# Designing a minibinder against a Granulibacter bethesdensis protein

The target was a cytosolic protein from Granulibacter bethesdensis.

Target sequence: MGARIMSEDAARSATIDLIEQTLRFLQQEHAGMLQDLLVPGESIPLLTLGEASALSEYEIAIADLDAAIAELRQWGRA

Starting minibinder sequence: SKQEARVLQILLRVIRRLIRIGGGDEQAIANLISEAYRMLSNSDDSSEEMIEIAEQLLEIAEEAGSPKAEDIREVIEEKKAS

Predicted structure:
Amino acid sequence: MGARIMSEDAARSATIDLIEQTLRFLQQEHAGMLQDLLVPGESIPLLTLGEASALSEYEIAIADLDAAIAELRQWGRA
Amino acid sequence: SKQEARVLQILLRVIRRLIRIGGGDEQAIANLISEAYRMLSNSDDSSEEMIEIAEQLLEIAEEAGSPKAEDIREVIEEKKAS
């Protein structure tokens, strides 16, 4: 009888966990991209339009996954 | 259900984002598609909204080359037959 409620919370939690794993991966890749572009001793990296676009896509993806997790967590309390 | 539909919509949004950035983790995309498929397959909901979501997932799975594409198509046919 209580399995219904726990099953719904378990499914939502599993989804959150999966998105969080993906988020950590994106953050690691984004940090690596920044490290590769920001050579020590230089204040501003030389960014082509393509490099700036790639960084922006990762930043947008990270923000979107954060928002998805936040939305899923709110549903657990609604 | 409405909750199932919204979770699936969030999953679709996340998957589309990962595909868009290219070089993204193929395993993460595969795992998320599999999770969406599992929720869809286990759901009794056969509303037009759920069928539309399932069709969007099929489109994404085909774009990603997911082995789940045929399974998703079968779920869509089952829901339409309900």

All structures and binding changes here were predicted by a computational model rather than measured.

## Round 1: p.Asn31Asp

Asn31, in the binder's second helix, rested against the target's Leu18 and was replaced with aspartate. Our model estimated that this did not change binding.

Asp31 still touched target Leu18, while binder Ile21 picked up contacts with target Leu26 and Ala61. Aspartate has nearly the shape of asparagine, which may explain the tolerance. The starting design remained the parent, the best design so far and the basis for the next replacement.

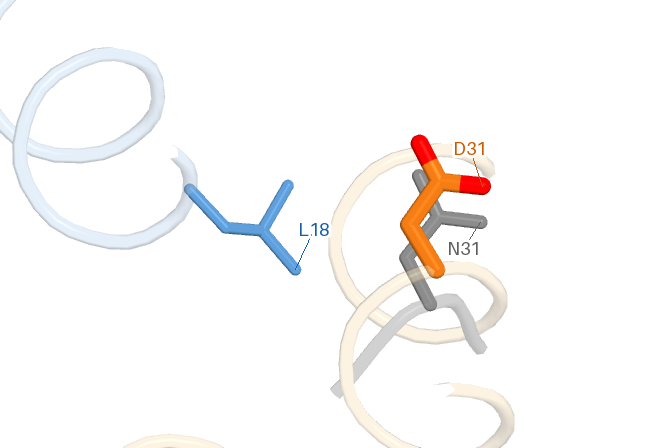
The p.Asn31Asp replacement near target Leu18, with the old side chain in gray, the new one in orange and the target residue in blue. Only one of the repeated predictions is pictured each time, with dashes for its possible hydrogen bonds; the text counts only contacts that most of the models share.

## Round 2: p.Val14Glu

Glutamate replaced Val14, which sat in the binder's first helix against target Leu65. Relative to the parent, the variant was predicted to bind worse.

The model could not place it reliably, so its contacts were unknown. A plausible reason for the loss was the cost of burying a charge beside leucine, close to the target's acidic Asp64. Valine stayed.

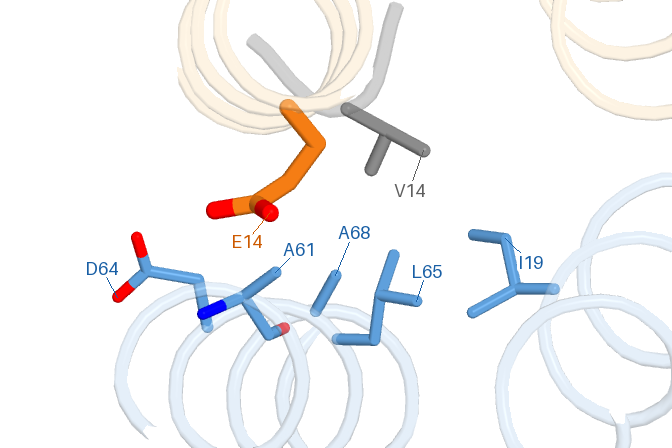
The p.Val14Glu replacement with target Ile19, Ala61, Asp64, Leu65 and Ala68.

## Round 3: p.Val14Ile

The same binder valine, next to target Leu65, became isoleucine. With p.Val14Ile, the modelled complex seemed just as tightly bound.

Ile14 kept that contact and also reached target Ile19, while binder Arg17 lost touch with target Ile60. The site apparently accepted a slightly larger hydrophobic side chain without rewarding it, and the parent was unchanged.

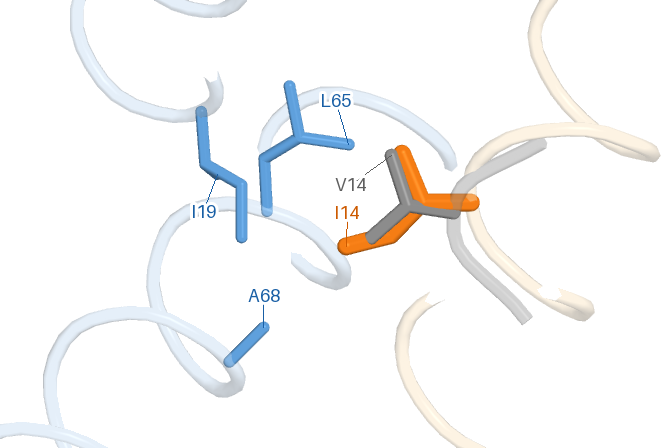
The p.Val14Ile replacement with target Ile19, Leu65 and Ala68.

## Round 4: p.Arg17Trp

Arg17, in the binder's first helix, lay across target Ile60 and Ala61 and formed a salt bridge with target Asp64. The prediction was that binding would be compromised if tryptophan took its place.

Trp17 contacted target Glu57, Tyr58 and Ala61, but the salt bridge vanished, and binder Ile21 parted from Glu57. Aromatic packing probably could not make up for the lost charge pairing, and the replacement was dropped.

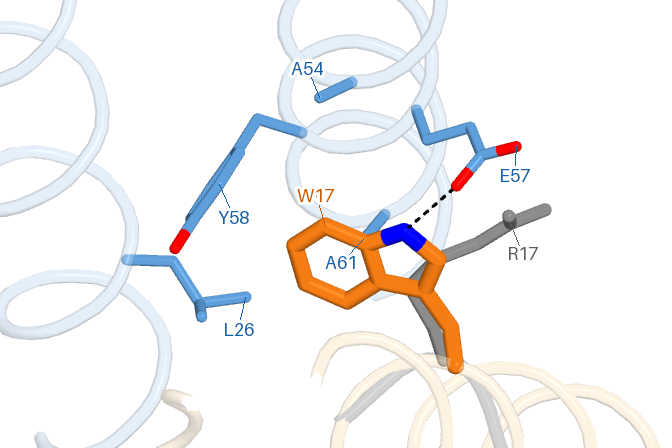
The p.Arg17Trp replacement near target Glu57, Tyr58 and Ala61, with the old binder overlaid on the new pose.

## Round 5: p.Glu4Lys

Glu4, near the start of the binder's first helix, had no consistent contact with the target and was changed to lysine. Our model estimated that this boosted binding.

Lys4 found no lasting partner either, but the binder shifted. Target Ala61 now met binder Val14 instead of Arg17, and binder Asp25 settled against target Tyr58, close to the similarly charged target Glu29. No direct contact explained the gain, though the charge reversal may have suited a target face carrying Glu57, Asp64 and Glu71. This design became the parent.

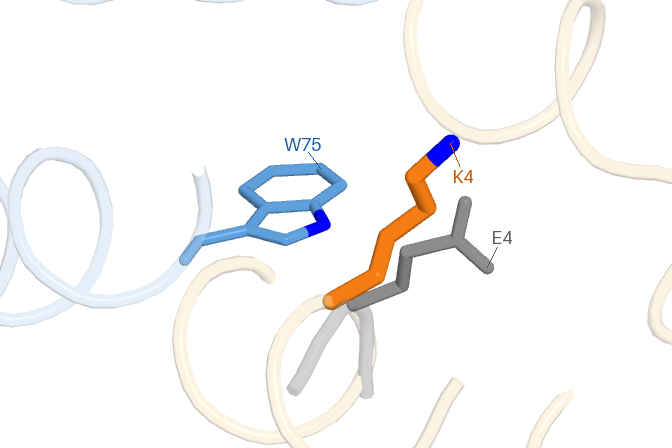
The p.Glu4Lys replacement near target Trp75, with the old binder overlaid on the new pose.

## Round 6: p.Asn31Asp

Aspartate again replaced binder Asn31, which still touched target Leu18. Relative to the parent, now carrying Lys4, it was predicted to bind worse.

Asp31 kept the contact, but the pose moved, and target Ala61 passed from binder Val14 back to Arg17. The local contacts did not explain why a previously neutral replacement now carried a cost. It was not kept.

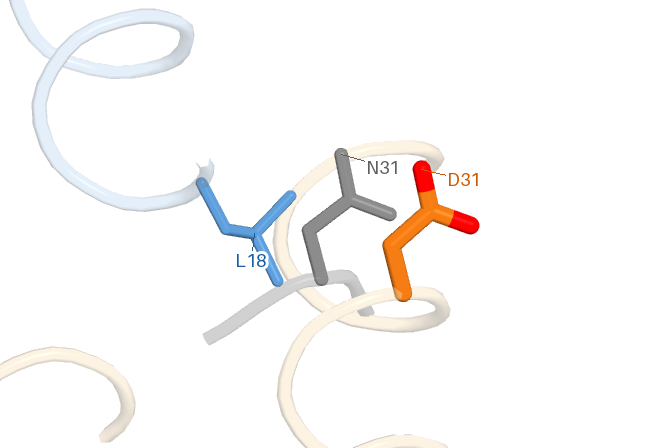
The p.Asn31Asp replacement beside target Leu18.

## Round 7: p.Val7Leu

Val7, in the binder's first helix, nestled against target Glu71 and Leu72 and was exchanged for leucine. With p.Val7Leu, the modelled complex seemed much more loosely bound.

Leu7 touched target Leu72 and Trp75 in a shifted pose. Along the helix, binder Ile10, Leu11 and Val14 lost their respective contacts with target Asp64, Ile19 and Ala61. The longer side chain may have levered the helix out of its seat, so even a conservative replacement could be disruptive. The parent kept valine.

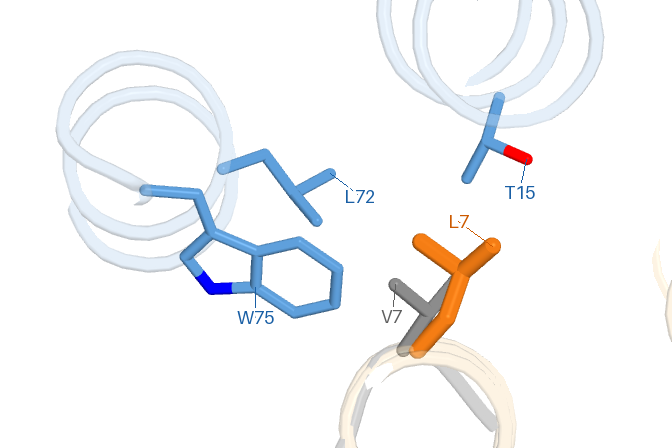
The p.Val7Leu replacement near target Thr15, Leu72 and Trp75, with the old binder overlaid on the new pose.

## Round 8: p.Arg17Gln

In this parent, binder Arg17 formed a salt bridge with target Glu57 and leaned on target Ile60. If it became glutamine, the model predicted, binding would be severely compromised.

No reliable pose emerged. Glutamine can form hydrogen bonds but is shorter and uncharged, so the result suggested, as tryptophan had, that this position needed its positive charge. Arginine was retained.

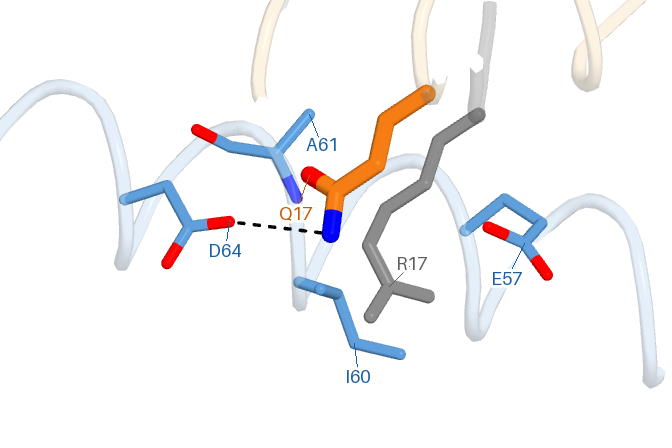
The p.Arg17Gln replacement with target Glu57, Ile60, Ala61 and Asp64.

## Round 9: p.Arg38Ala

Arg38, in the binder's second helix, hydrogen-bonded to target Thr15 and the backbone of target Ala11. Our model estimated that trimming it to alanine did not change binding.

Ala38 made no persistent contact with the target. The arginine's hydrogen bonds apparently added little, perhaps because water could satisfy the same groups. The parent stayed as it was.

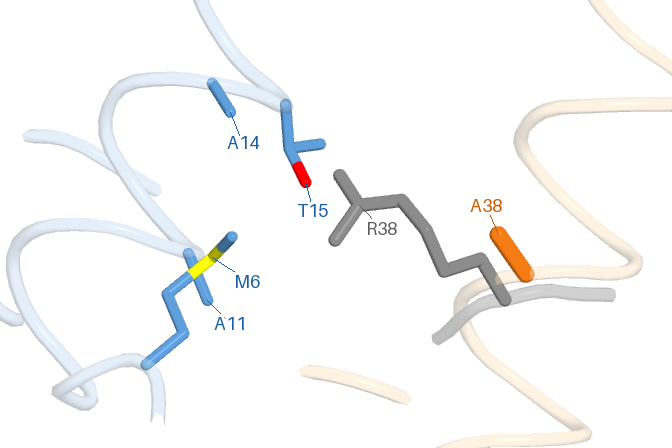
The p.Arg38Ala replacement with target Met6, Ala11, Ala14 and Thr15.

## Round 10: p.Arg6Ala

Alanine replaced Arg6 of the binder's first helix, which lay against target Glu71 and formed a salt bridge with it. Relative to the parent, this design was expected to bind worse.

Ala6 touched target Trp75 instead, and in the altered pose binder Ile10, Leu11 and Val14 each lost some packing. The salt bridge probably helped to position this end of the helix. Arg6 stayed.

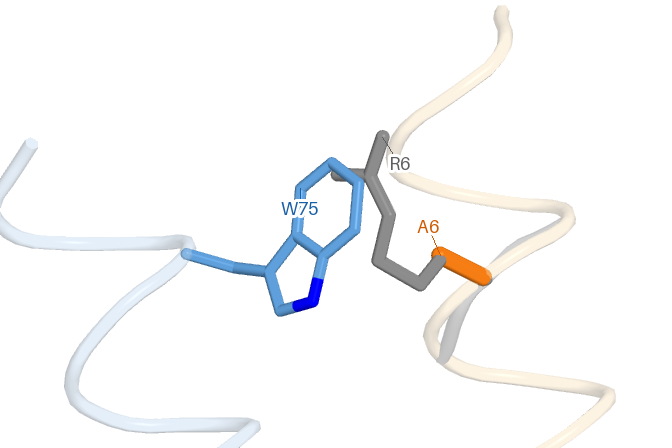
The p.Arg6Ala replacement near target Trp75, with the old binder overlaid on the new pose.

## Round 11: p.Arg38Leu

Binder Arg38, the hydrogen-bond partner of target Ala11 and Thr15, was changed to leucine. With this replacement, the predicted complex seemed more loosely bound.

Leu38 had no regular contact with the target. Since alanine had given up the same hydrogen bonds without penalty, their loss alone could not explain the result. A bulky hydrophobic group may have been poorly suited to this spot, and it was discarded.

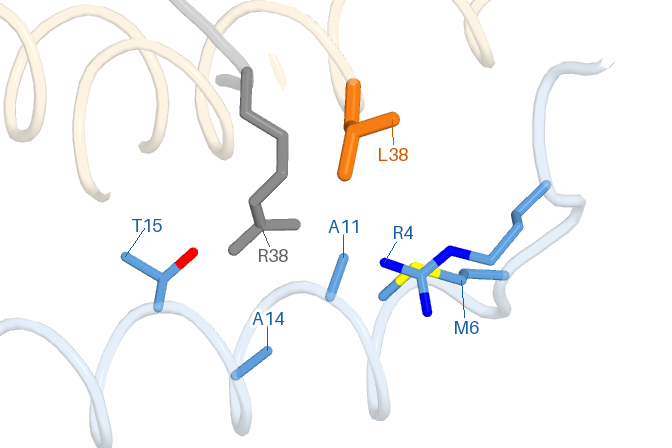
The p.Arg38Leu replacement with target Arg4, Met6, Ala11, Ala14 and Thr15.

## Round 12: p.Arg13His

Arg13, in the binder's first helix, made a salt bridge with target Asp64. Were histidine put there, binding was predicted to be badly compromised.

His13 still touched Asp64 and hydrogen-bonded to it, but the binder moved. Its Ile10 and Val14 came away from target Asp64 and Ala61, and its Asp25 lost a hydrogen bond to target Tyr58. Short and mostly neutral, histidine probably could not match arginine's reach and charge. The parent was retained.

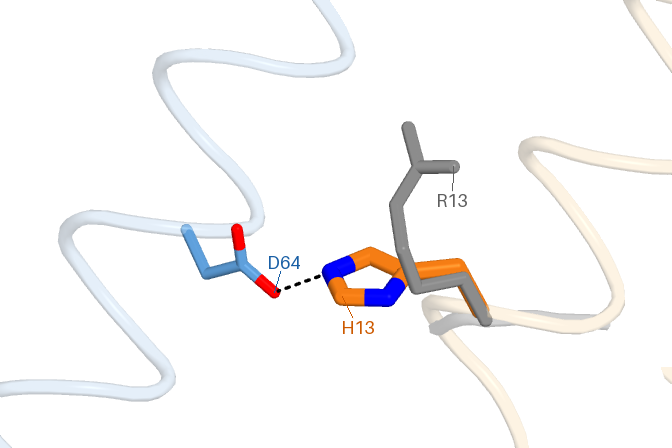
The p.Arg13His replacement near target Asp64, with the old binder overlaid on the new pose.

## Round 13: p.Arg17Asp

Aspartate replaced binder Arg17, which paired with target Glu57 and touched target Ile60. Our model estimated that this greatly diminished binding.

Asp17 sat against target Ala61 and Asp64, bringing negative charges together. The pose shifted, and binder Arg13 lost its own salt bridge to Asp64. Repulsion likely added to the loss of positive charge shared by every replacement at position 17. Arginine stayed again.

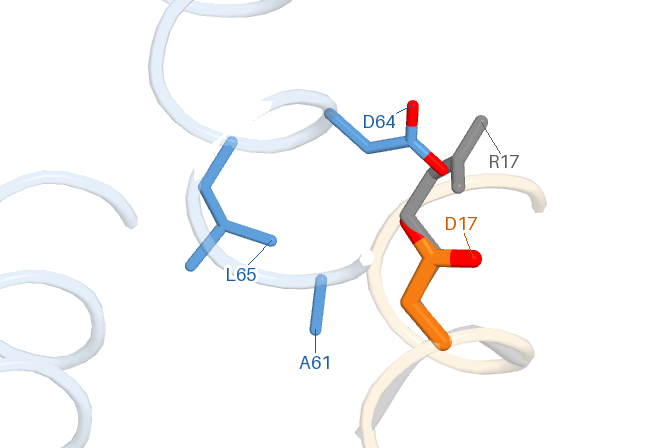
The p.Arg17Asp replacement near target Ala61, Asp64 and Leu65, with the old binder overlaid on the new pose.

## Round 14: p.Glu35Asp

Glu35, in the binder's second helix, hydrogen-bonded to target Thr15 and rested against both it and target Leu18. Relative to the parent, a design with the shorter aspartate was predicted to bind worse.

Asp35 preserved the hydrogen bond and the Leu18 contact, but lost the packing against Thr15 as the pose changed. With the charge the same, glutamate's extra length was probably what mattered. The replacement was set aside.

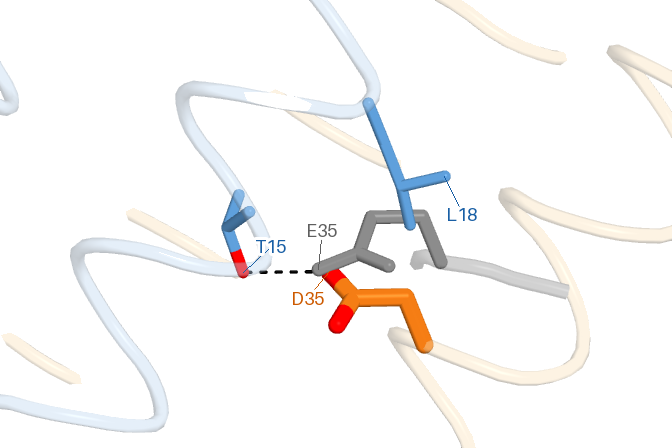
The p.Glu35Asp replacement with target Thr15 and Leu18.

## Round 15: p.Gln3Pro

Gln3, at the beginning of the binder's first helix, touched target Trp75 and was replaced with proline. With p.Gln3Pro, the modelled complex seemed more tightly bound.

Pro3 also met Trp75, and binder Arg17 regained contact with target Ala61. Proline is often tolerated in a helix's first turn, and a compact nonpolar side chain may have suited the tryptophan ring better than glutamine did. This design, with Pro3 and Lys4, became the parent.

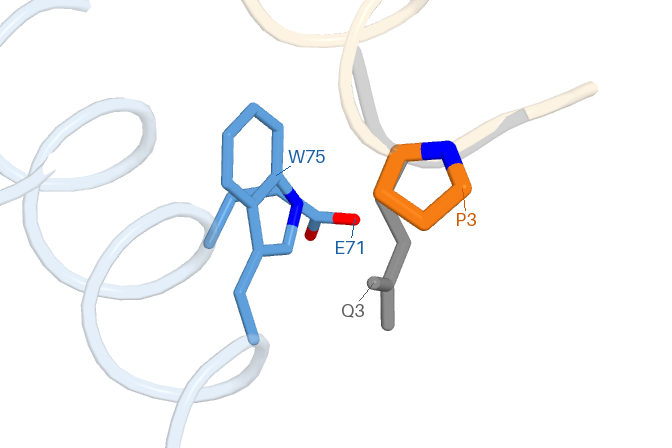
The p.Gln3Pro replacement with target Glu71 and Trp75.

## Round 16: p.Asn31Asp

Binder Asn31 now only grazed target Leu18. If aspartate replaced it in this parent, the model suggested, binding would probably be untouched.

Asp31 brushed Leu18 just as lightly, consistent with a peripheral role. The replacement had brought no predicted benefit in three different parents, and it was not carried forward.

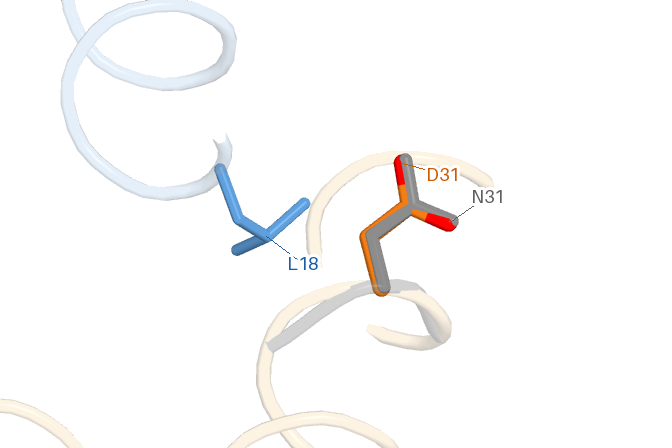
The p.Asn31Asp replacement next to target Leu18.

## Round 17: p.Pro3Val

Valine replaced binder Pro3, which lay against target Trp75. Our model estimated that binding was essentially unchanged.

Val3 touched Trp75 and also target Glu71. The tie suggested that the earlier gain reflected a small nonpolar side chain more than proline's particular backbone geometry. Pro3 remained in the parent.

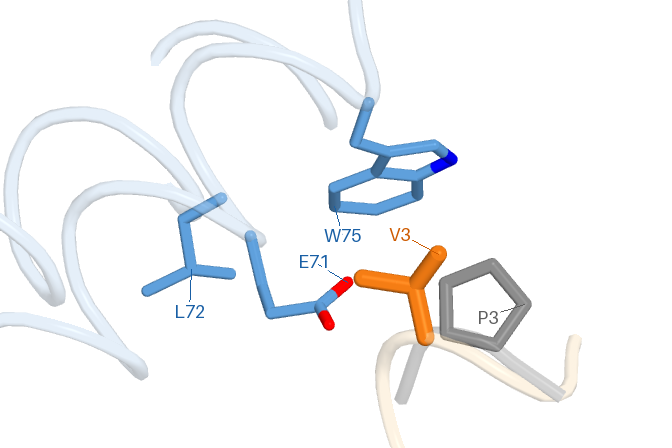
The p.Pro3Val replacement with target Glu71, Leu72 and Trp75.

## Round 18: p.Asp25Val

Asp25, in the loop after the binder's first helix, contacted target Phe25 and Tyr58, hydrogen-bonded to that tyrosine and sat near target Glu29. Relative to the parent, a design with valine here was predicted to bind better.

Val25 retained only the packing against Tyr58. Binder Arg17 gained a salt bridge with target Asp64 while leaving target Ala61. Removing a negative charge near Glu29 and offering the tyrosine a nonpolar neighbor probably outweighed the lost hydrogen bond. This design became the parent.

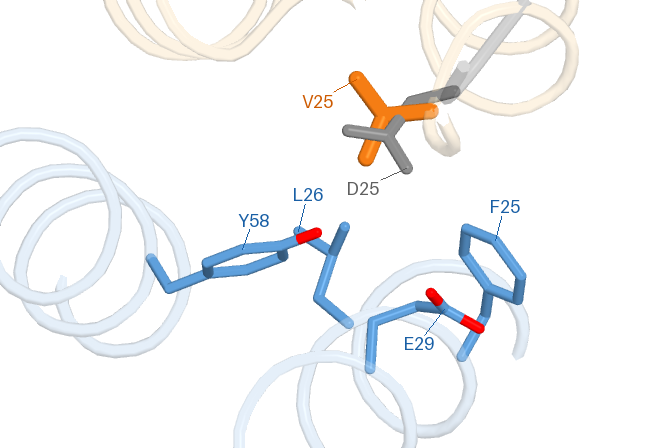
The p.Asp25Val replacement with target Phe25, Leu26, Glu29 and Tyr58.

## Round 19: p.Gln56Glu

Gln56, in the binder's third helix, had no sustained contact with the target and was changed to glutamate. With p.Gln56Glu, the modelled complex seemed just as tightly bound.

Glu56 did not engage the target either, and was probably too distant for its charge to matter. The parent was kept.

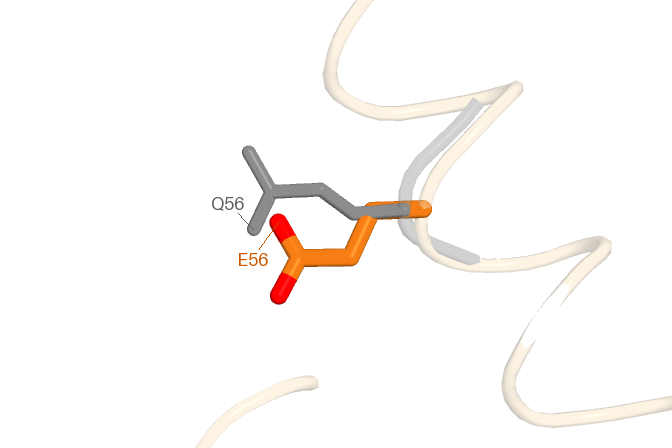
The p.Gln56Glu replacement, with no target residue close enough to be drawn.

## The design with p.Gln3Pro, p.Glu4Lys and p.Asp25Val

The best design overall came from round 18 and carried these three replacements. It was predicted to bind far better than the starting design, and its interface was modelled with confidence.

Final sequence: SKPKARVLQILLRVIRRLIRIGGGVEQAIANLISEAYRMLSNSDDSSEEMIEIAEQLLEIAEEAGSPKAEDIREVIEEKKAS

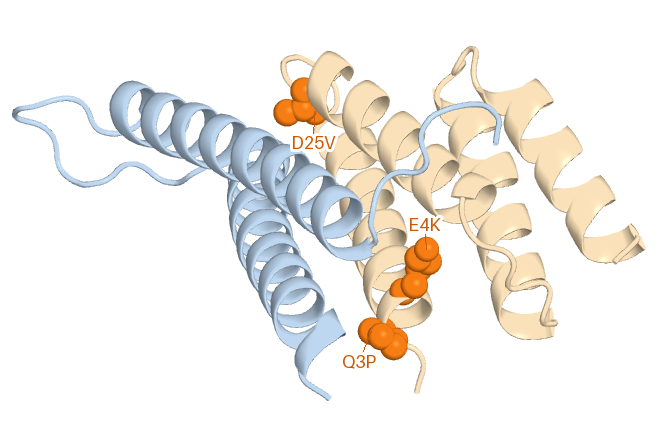
The whole final complex, with the target in pale blue, the binder in pale orange and the side chains that differ from the start as orange spheres.

## What this target wants from a binder

The predictions favored an interface carried by the binder's first helix, with a hydrophobic stripe of Val7, Ile10, Leu11, Val14, Leu18 and Ile21. These met, in order, target Leu72, Ala68, Ile19, Leu65, Leu26 and Tyr58. Only positions 7 and 14 of the stripe were varied: the former strongly preferred valine to leucine, while the latter accepted valine or isoleucine but not glutamate.

Beside that stripe, the model favored long, positively charged side chains. Binder Arg6 paired with target Glu71, Arg13 with target Asp64, and Arg17 with target Glu57 and Asp64. Every replacement of these arginines weakened predicted binding, with the largest losses at positions 13 and 17. Binder Arg20 also paired with target Glu57 but went untested.

At the binder's edges, the predictions favored proline or valine at position 3, lysine over glutamate at position 4, and valine over aspartate at position 25. In the final model, Lys4 rested against target Trp75 and Val25 against target Tyr58. On the binder's second helix, Glu35 appeared to need its full length to fit against target Thr15 and Leu18, whereas position 38 tolerated alanine but not leucine.

The changes to avoid, by these predictions, were extra bulk at binder position 7, a shorter side chain at 35, loss of the first helix's salt-bridging arginines, and negative charge in the hydrophobic stripe or beside the target's acidic residues.